Target, a DUF3848 domain-containing protein from Eubacteriales: MDTKELNEKLLKQMRDEQDHYREWLVSLSPEDILHHAYEYAVREDILASLGWMDLEDNLAQTLLDCDKPLQDIYDRWENLETSYMEIIWDTIQQQAKDAEKLKENDEMTM

Starting binder, a nanobody (VHH): EVQLVESGGGLVRAGGSLRLSCAASLRSSSLSVTAQGWFRQDPGKEREFVAAIFWTRGRTSYPDSVKGRFTISKDNARNAVYLQMNNLKPEDTAVYYCAVMARYGGTTETETYWGQGTQVTVSS

Here is the predicted structure of the unmutated complex.
Amino acid sequence: MDTKELNEKLLKQMRDEQDHYREWLVSLSPEDILHHAYEYAVREDILASLGWMDLEDNLAQTLLDCDKPLQDIYDRWENLETSYMEIIWDTIQQQAKDAEKLKENDEMTM
Amino acid sequence: EVQLVESGGGLVRAGGSLRLSCAASLRSSSLSVTAQGWFRQDPGKEREFVAAIFWTRGRTSYPDSVKGRFTISKDNARNAVYLQMNNLKPEDTAVYYCAVMARYGGTTETETYWGQGTQVTVSS
């Protein structure tokens, strides 16, 4: 099996895993679905990455042998130590500063 | 249902720069874009991934062969995607294709839609 065929098989298996996750999600109340929105979006990014980028054969085969590789990848993503909340806070501050400058400029030109 | 029109290709000397543009037109409001990107192809070979920008968080991805030299960006106001190519090398010579990965709402299966291609030639 060549690299492209192996990766297509992996992608199909992971899309099936996502389909089951989606079926479970839509069985929840609307409010409970919202609590999973971030995970759903990240899983879609993982699938999209594998739609256009191929893993080396040994890596693809290793994931094919896993029970829930999509969930395993998401769990690793979620456990990464990142500056995510620091970036959020910096973004809030920068947007407020930019908005303040626009307001000051408008007041100066009026 | 999806129309992709590339522009900006041409002939450039090694070390030079080009900027490719891709205007996208989506015929159906129920079509959801997952990713936008660029591939390239030499005659007789399979298309090679060059750059992607992913819809959900706007993250980008590049193979090592172009990382640091190529930059993908999008302009939501113009519904356009750009590929800035710097420090071009003769091995970058190829037909470059704009690509969109999308699906209809209510389905999980995505499809890739392709532009017509634009030739980039890098002379030494």
């Amino acid at each position: 099996m060549d690299t492209k065929e192996l990766n297509e098989k992996l992608l199909k298996q992971m899309r099936d895993e996502q389909d089951h996750y989606r079926e479970w999600l839509v069985s929840l109340s609307p409010e409970d679905i919202l609590h999973h929105a971030y995970e759903y979006a990240v899983r879609e990014d993982i699938l999209a990455s594998l739609g256009w980028m191929d893993l080396e054969d040994n890596l693809a085969q290793t994931l094919l042998d896993c029970d829930k590789p999509l969930q395993d990848i998401y769990d690793r993503w979620e456990n990464l130590e990142t500056s995510y909340m620091e970036i959020i806070w910096d973004t809030i501050q920068q947007q407020a500063k930019d908005a303040e400058k626009l307001k000051e400029n408008d007041e100066m030109t009026m | 249902e999806v129309q992709l029109v590339e522009s900006g290709g041409g002939l450039v000397r090694a070390g030079g720069s080009l900027r490719l543009s891709c205007a996208a037109s989506l015929r159906s409001s129920s079509l959801s874009v997952t990713a936008q990107g660029w591939f390239r192809q030499d005659p007789g070979k399979e298309r090679e991934f060059v750059a992607a920008i992913f819809w959900t968080r706007g993250r980008t991805s590049y193979p090592d062969s172009v990382k640091g030299r190529f930059t993908i960006s999008k302009d939501n106001a113009r519904n356009a995607v750009y590929l800035q190519m710097n420090n071009l090398k003769p091995e970058d010579t190829a037909v470059y294709y704009c690509a969109v990965m999308a699906r209809y709402g209510g389905t999980t299966e995505t499809e890739t839609y392709w532009g017509q291609g634009t030739q980039v030639t890098v002379s030494s």

The site was a largely helical surface centred on target W52, which was surrounded by binder A35, F39, F49, A52, A99, M101 and T112. Nearby, CDR2 lay across target A41, D45, A48, S49 and M53, while CDR3 made polar contacts with target R15, D19 and E44. Numbering is sequential along each chain and follows no antibody scheme. Nothing was measured in a laboratory; every structure and every effect was a computational prediction. Each variant was built on, and compared with, the best design so far, called the template.

In R57->Y/T112->I, the CDR2 arginine had only grazed target Y38, V42, D45 and W77, whereas the CDR3 threonine had packed against target W52 and hydrogen-bonded to it. The prediction was that these edits would compromise binding. No reliable bound arrangement emerged, so the loss could not be traced to a contact or to either edit.

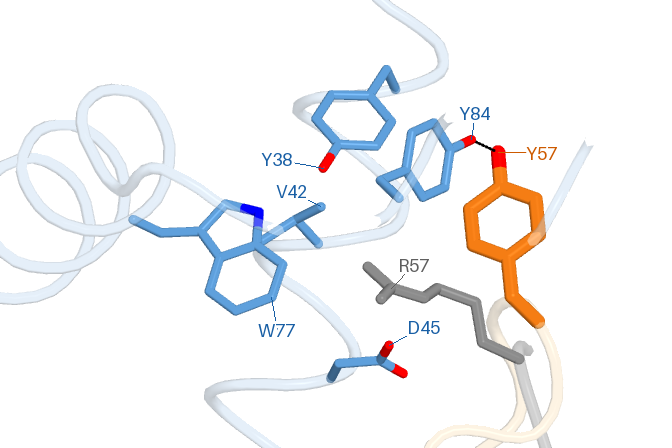
Binder R57->Y near target Y38, V42, D45 and W77, with the old side chain gray, the new one orange and target residues blue. Here and below, any dashes link polar atoms that lie close in one sampled model; only those that persist from model to model count as bonds in the text.

Q36->E/A99->V altered two binder neighbours of target W52: Q36 in CDR1 had brushed it, and A99 in CDR3 had rested against it. As modelled, this variant plausibly bound the target worse. Its placement was uncertain. A new charge or extra bulk beside the tryptophan may have been responsible, but the two were not separated.

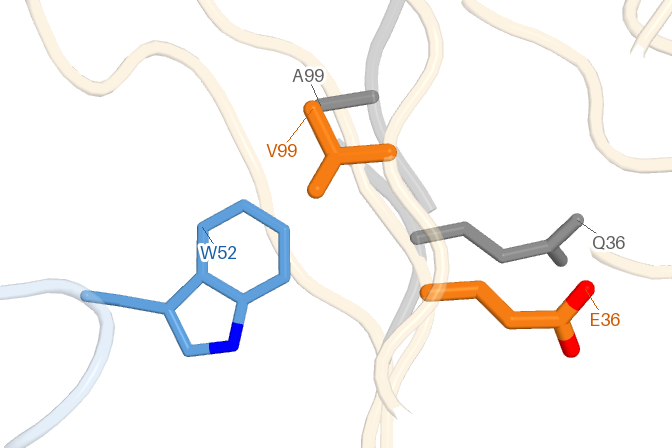
Binder Q36->E/A99->V beside target W52.

G37->K put a long, charged side chain on a CDR1 position that had made marginal contact with target W52. The edit was estimated to diminish binding. The binder could not be placed with confidence, possibly because the pocket around the tryptophan had no room for lysine.

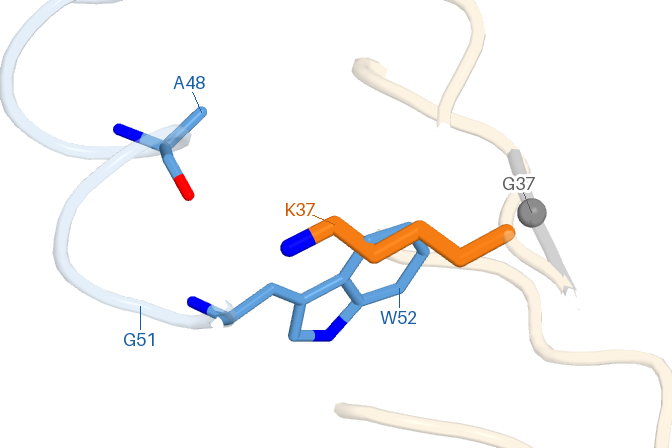
Binder G37->K, overlaid on the template's pose, with target A48, G51 and W52.

In F54->H/V100->I, the CDR2 phenylalanine had covered target A48 and S49, and the CDR3 valine had been at the fringe of target W52. With both edits in place, predicted binding was weaker than for the template. There was no dependable pose to inspect. A smaller, more polar ring might cover A48 less well, although a cost from the isoleucine could not be excluded.

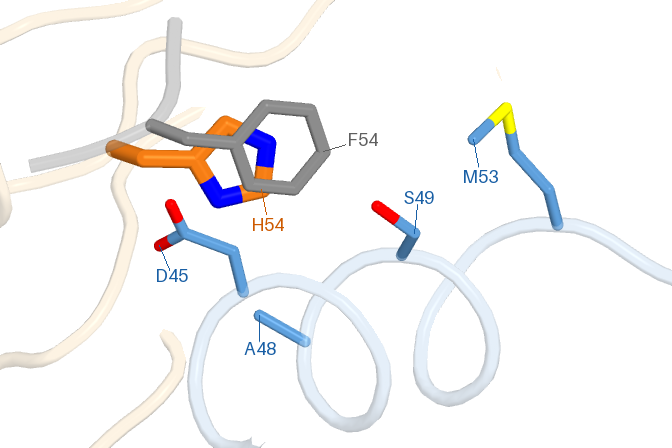
Binder F54->H with target D45, A48, S49 and M53.

G37->S/R57->Y changed the glycine bordering target W52 and the arginine that skimmed target Y38, V42, D45 and W77. Versus the template, this variant was predicted to be the weaker binder. Its position on the target was again unresolved. Both variants containing Y57 had fared worse, but each also carried an edit near W52, so tyrosine itself could not be blamed.

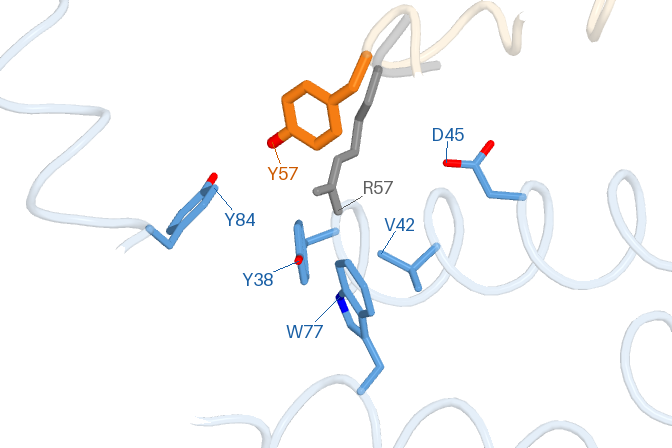
Binder R57->Y, overlaid on the template's pose, with target Y38, V42, D45 and W77.

Q36->N shortened the CDR1 amide side chain that lightly touched target W52. Computed recognition of the target was intact, with no clear gain, and the starting design remained the template. N36 kept the same slight contact, and binder T56 gained packing against target D45. The exact length of this side chain appeared to matter little.

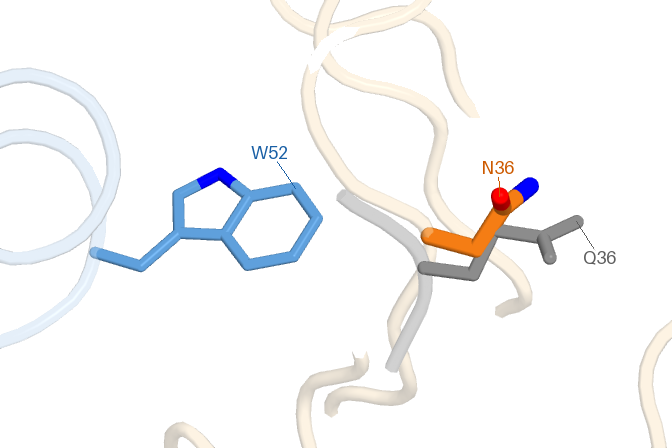
Binder Q36->N beside target W52.

R57->F, made alone, replaced the arginine loosely associated with target Y38, V42, D45 and W77. This edit was expected to improve binding, and the variant became the template. F57 packed against target Y38, A41 and V42. An aromatic ring and two small aliphatic side chains form a hydrophobic patch, which probably suited a phenyl ring better than a flexible, charged group.

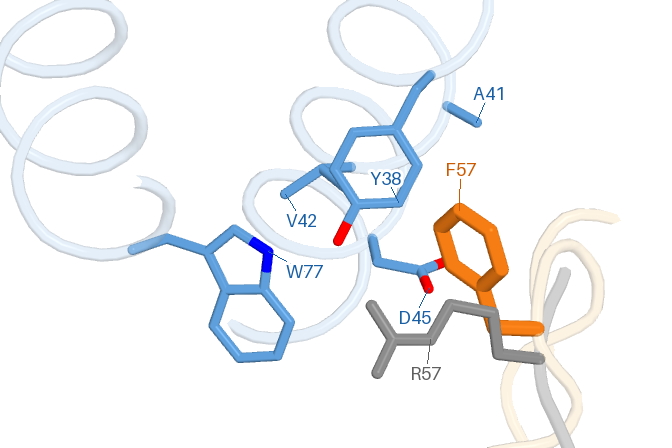
Binder R57->F with target Y38, A41, V42, D45 and W77.

T56->Q/T112->D replaced two threonines. T56 had packed against target A41 and hydrogen-bonded to D45, and T112 had made both kinds of contact with target W52. In the prediction, the variant plausibly bound better, and both edits were carried forward. Q56 lay along target A41, E44 and D45, with a backbone-mediated hydrogen bond to D45, while D112 reproduced the threonine's contacts. The longer reach of glutamine was the likelier source of the gain, though this variant alone could not establish that.

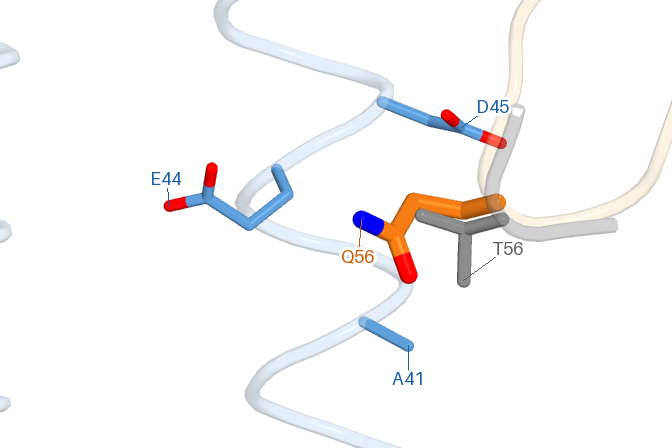
Binder T56->Q with target A41, E44 and D45.

F54->M/F57->D removed two CDR2 rings, one now lying on target A48, S49 and M53, the other on target Y38, A41 and V42. The pair was estimated to diminish binding greatly. M54 scarcely reached M53, D57 had no stable partner, and the binder shifted. Its Q56 lost packing with target A41 and E44 and the hydrogen bond to D45. New salt bridges, from binder E46 to target K4 and binder R103 to target D45, did not compensate, and E46 also approached the like-charged target E8. The rings had probably helped hold CDR2 in place.

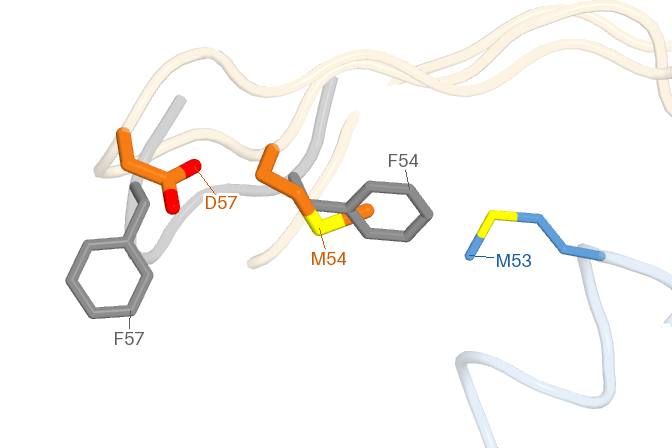
Binder F54->M/F57->D near target M53, with the template overlaid on the variant's pose.

W55->E exchanged a CDR2 tryptophan that had only glancing contact with target D45. With the glutamate in place, computed binding was stronger than for the template, and the edit was kept. E55 touched D45 just as lightly. The contacts did not explain the gain, particularly as it brought one acidic residue near another.

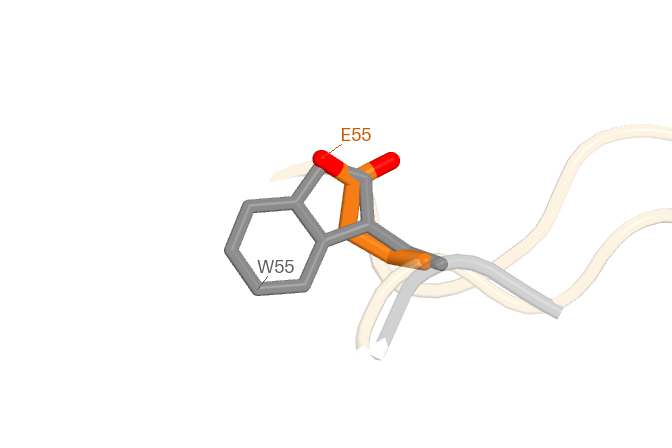
Binder W55->E, with no target residue close enough to be drawn.

M101->R changed a CDR3 methionine that had nestled against target A48, G51 and W52. Compared with the template, the modelled variant was probably the weaker binder. R101 still packed against A48 and W52 and hydrogen-bonded to the backbone of target A48 and L50, but no longer packed against G51. The new bonds may not have repaid that loss and the cost of burying a charge.

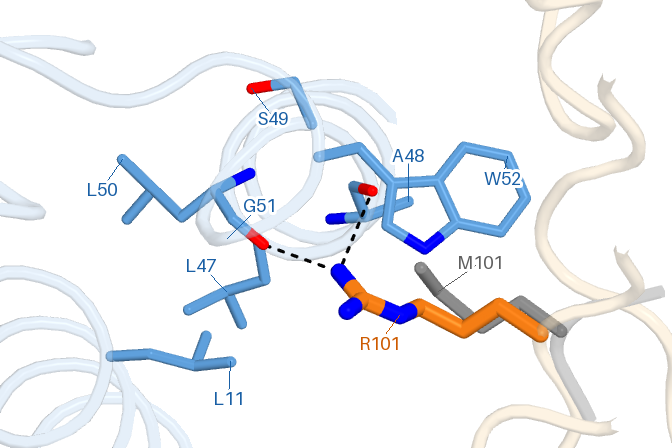
Binder M101->R with target A48, L50, G51 and W52.

R59->F altered a CDR2 arginine that had no persistent contact with the target. Predicted recognition was essentially unchanged, and the edit was not retained. F59 reached target W77, and binder F57 gained a backbone hydrogen bond to target D45. These additions at the edge of the site apparently contributed little.

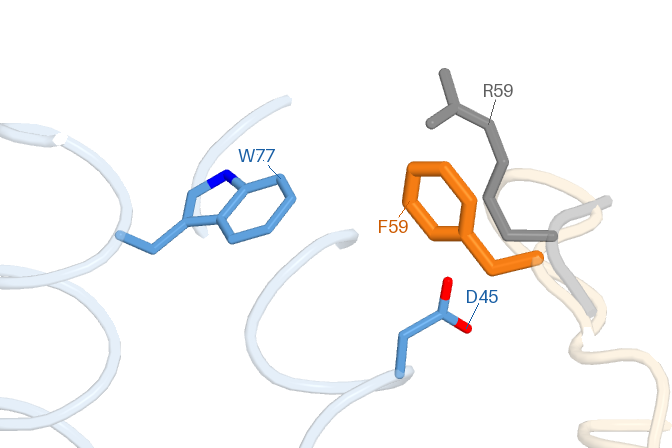
Binder R59->F with target D45 and W77.

F54->Y/F57->G added a hydroxyl to the ring covering target A48, S49 and M53, and deleted the ring covering target Y38, A41 and V42. Binding was expected to be severely compromised. Y54 kept A48 and S49 but not M53, G57 made no lasting contact, and binder Q56 lost its packing with target E44 and its bond to D45. Uncovering the hydrophobic patch was a likely cause, as with D57, but position 54 had changed in both variants.

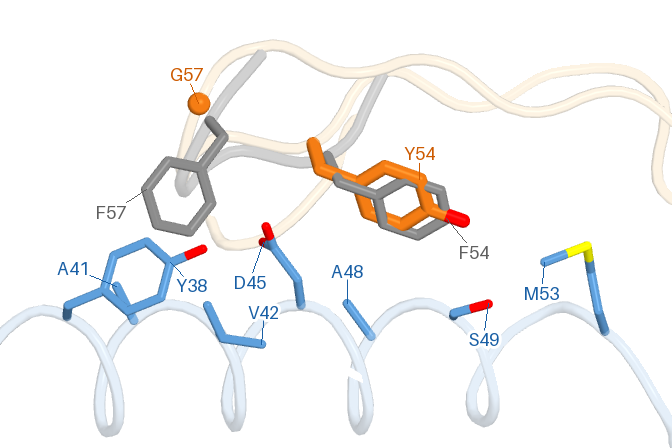
Binder F54->Y/F57->G with target Y38, A41, V42, A48, S49 and M53.

D112->T restored the original residue where aspartate had packed against and hydrogen-bonded to target W52. As computed, the binder plausibly bound the same, and the template kept D112. Threonine made both contacts too, so either small polar side chain seemed adequate. This reversion pointed to T56->Q as the useful half of the earlier pair.

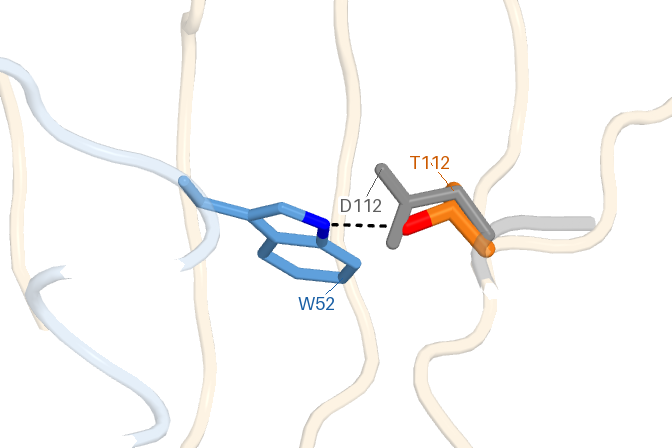
Binder D112->T beside target W52.

M101->L substituted a branched hydrophobic residue for the methionine lying on target A48, G51 and W52. The edit was estimated to reduce binding. L101 retained A48 and W52 but lost G51. Binder F49 and D112 also stopped packing against W52, and binder S61 against target M53. Since neither leucine nor arginine preserved the G51 contact, the site seemed to prefer a chain that was both unbranched and nonpolar.

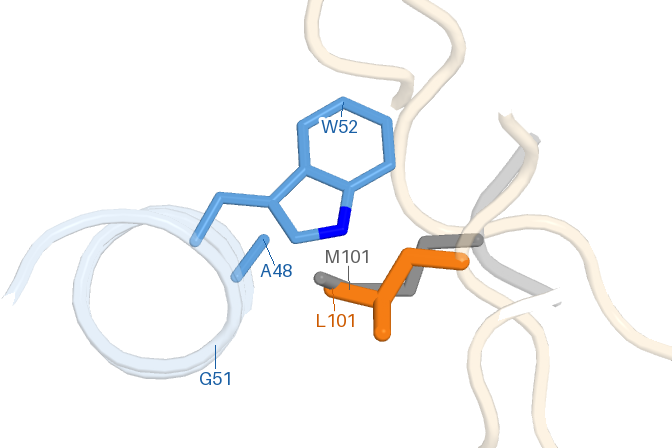
Binder M101->L with target A48, G51 and W52.

T110->D placed an acid at a CDR3 position that by then only grazed target R15. With this edit, predicted binding was about the same as for the template, which was left unchanged. D110 formed a salt bridge with R15, while binder D112 lost its packing against target W52. The two changes may have offset each other, or the ion pair may have gained little over contact with water.

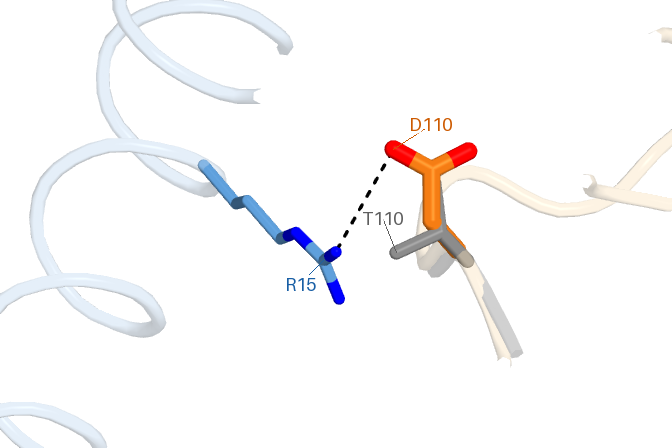
Binder T110->D beside target R15.

T34->L/T110->V made two lightly engaged threonines hydrophobic, one in CDR1 beside target A48 and one in CDR3 beside target R15. Versus the template, this variant was predicted to be the stronger binder, and both edits were adopted. L34 only brushed target E44 and A48, whereas V110 packed against R15. Valine may have exploited the aliphatic part of the arginine, but neither edit was tested alone.

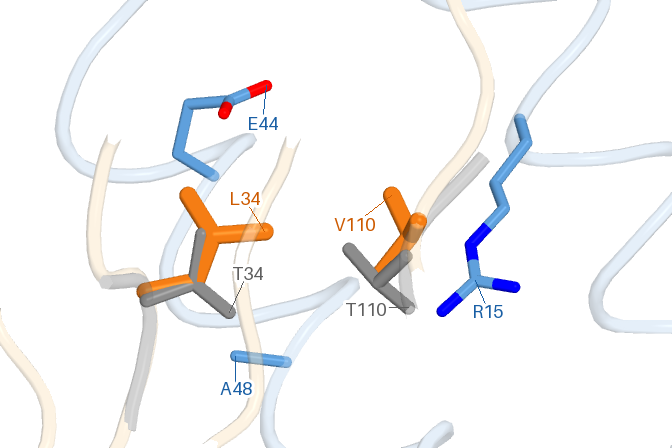
Binder T34->L/T110->V with target R15, E44 and A48.

In A52->I/E55->V, binder A52 had sat against target W52, and binder E55 had just reached target D45. Modelled recognition of the target was far poorer. I52 still contacted the tryptophan, but V55 had no steady partner. Binder F54 exchanged target M53 for D45, and binder Q56 lost its packing with target E44 and its bond to D45. Added bulk may have displaced CDR2, although removal of the glutamate could also have mattered.

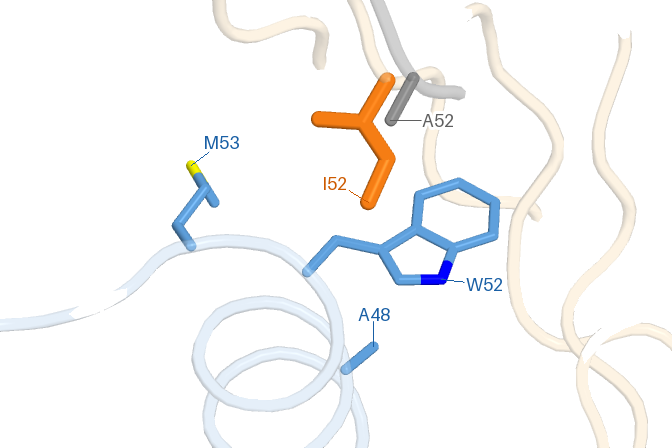
Binder A52->I with target A48, W52 and M53.

L34->Q/A35->D changed adjacent CDR1 residues: the leucine had skimmed target E44 and A48, and the alanine had lined the pocket for target W52. These edits were expected to compromise binding heavily. Q34 kept only a faint contact with E44, and D35 still met W52 but lay close to the like-charged target D45. Binder F54 gained contact with W52, while F54 and S61 lost target M53 and M101 lost target A48. Repulsion and a carboxylate in a nonpolar pocket were plausible causes, with the share of Q34 unknown.

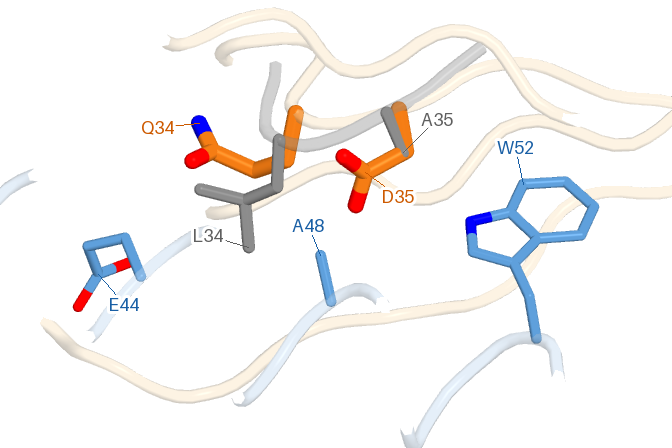
Binder L34->Q/A35->D with target E44, A48 and W52.

The best design overall carried T34->L/W55->E/T56->Q/R57->F/T110->V/T112->D. It was predicted to bind far better than the starting nanobody, and its interface was modelled with confidence.

Final binder: EVQLVESGGGLVRAGGSLRLSCAASLRSSSLSVLAQGWFRQDPGKEREFVAAIFEQFGRTSYPDSVKGRFTISKDNARNAVYLQMNNLKPEDTAVYYCAVMARYGGTTEVEDYWGQGTQVTVSS

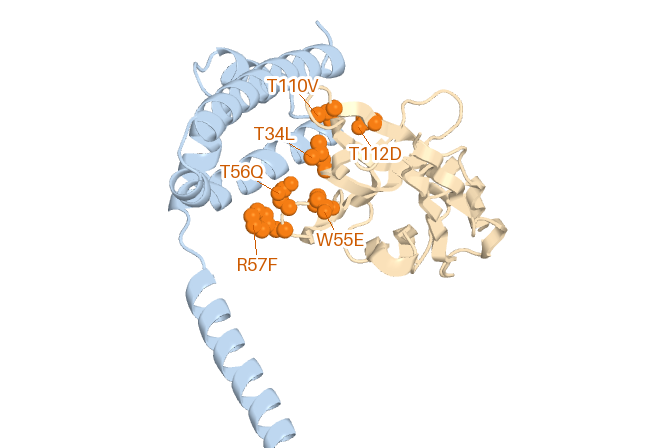
The whole final complex, with the target pale blue, the binder pale orange and side chains that differ from the start as orange spheres.

Taken together, the predictions favored a close-fitting, mostly nonpolar pocket for target W52. On the binder, this meant small residues at A35, G37, A52 and A99, the framework rings F39 and F49, methionine at 101, and a small hydrogen-bonding residue, aspartate or threonine, at 112. CDR2 supplied a second anchor, with F54 over target A48, S49 and M53, Q56 along target A41, E44 and D45, and F57 on the hydrophobic patch of target Y38, A41 and V42. At the rim, binder R103 paired with target E44, hydrophobic L34 and V110 were favored as a pair, and glutamate was preferred to tryptophan at 55 for no evident structural reason.

The predictions disfavored replacing binder M101 with leucine or arginine, and disfavored variants that added bulk or charge at the small pocket positions or gave up the CDR2 phenylalanines, although most of that last evidence came from paired edits. An extra salt bridge to target R15 or a ring against target W77 brought no computed advantage, so preserving the packing around W52 and along the neighbouring helix appeared to matter more than adding those contacts.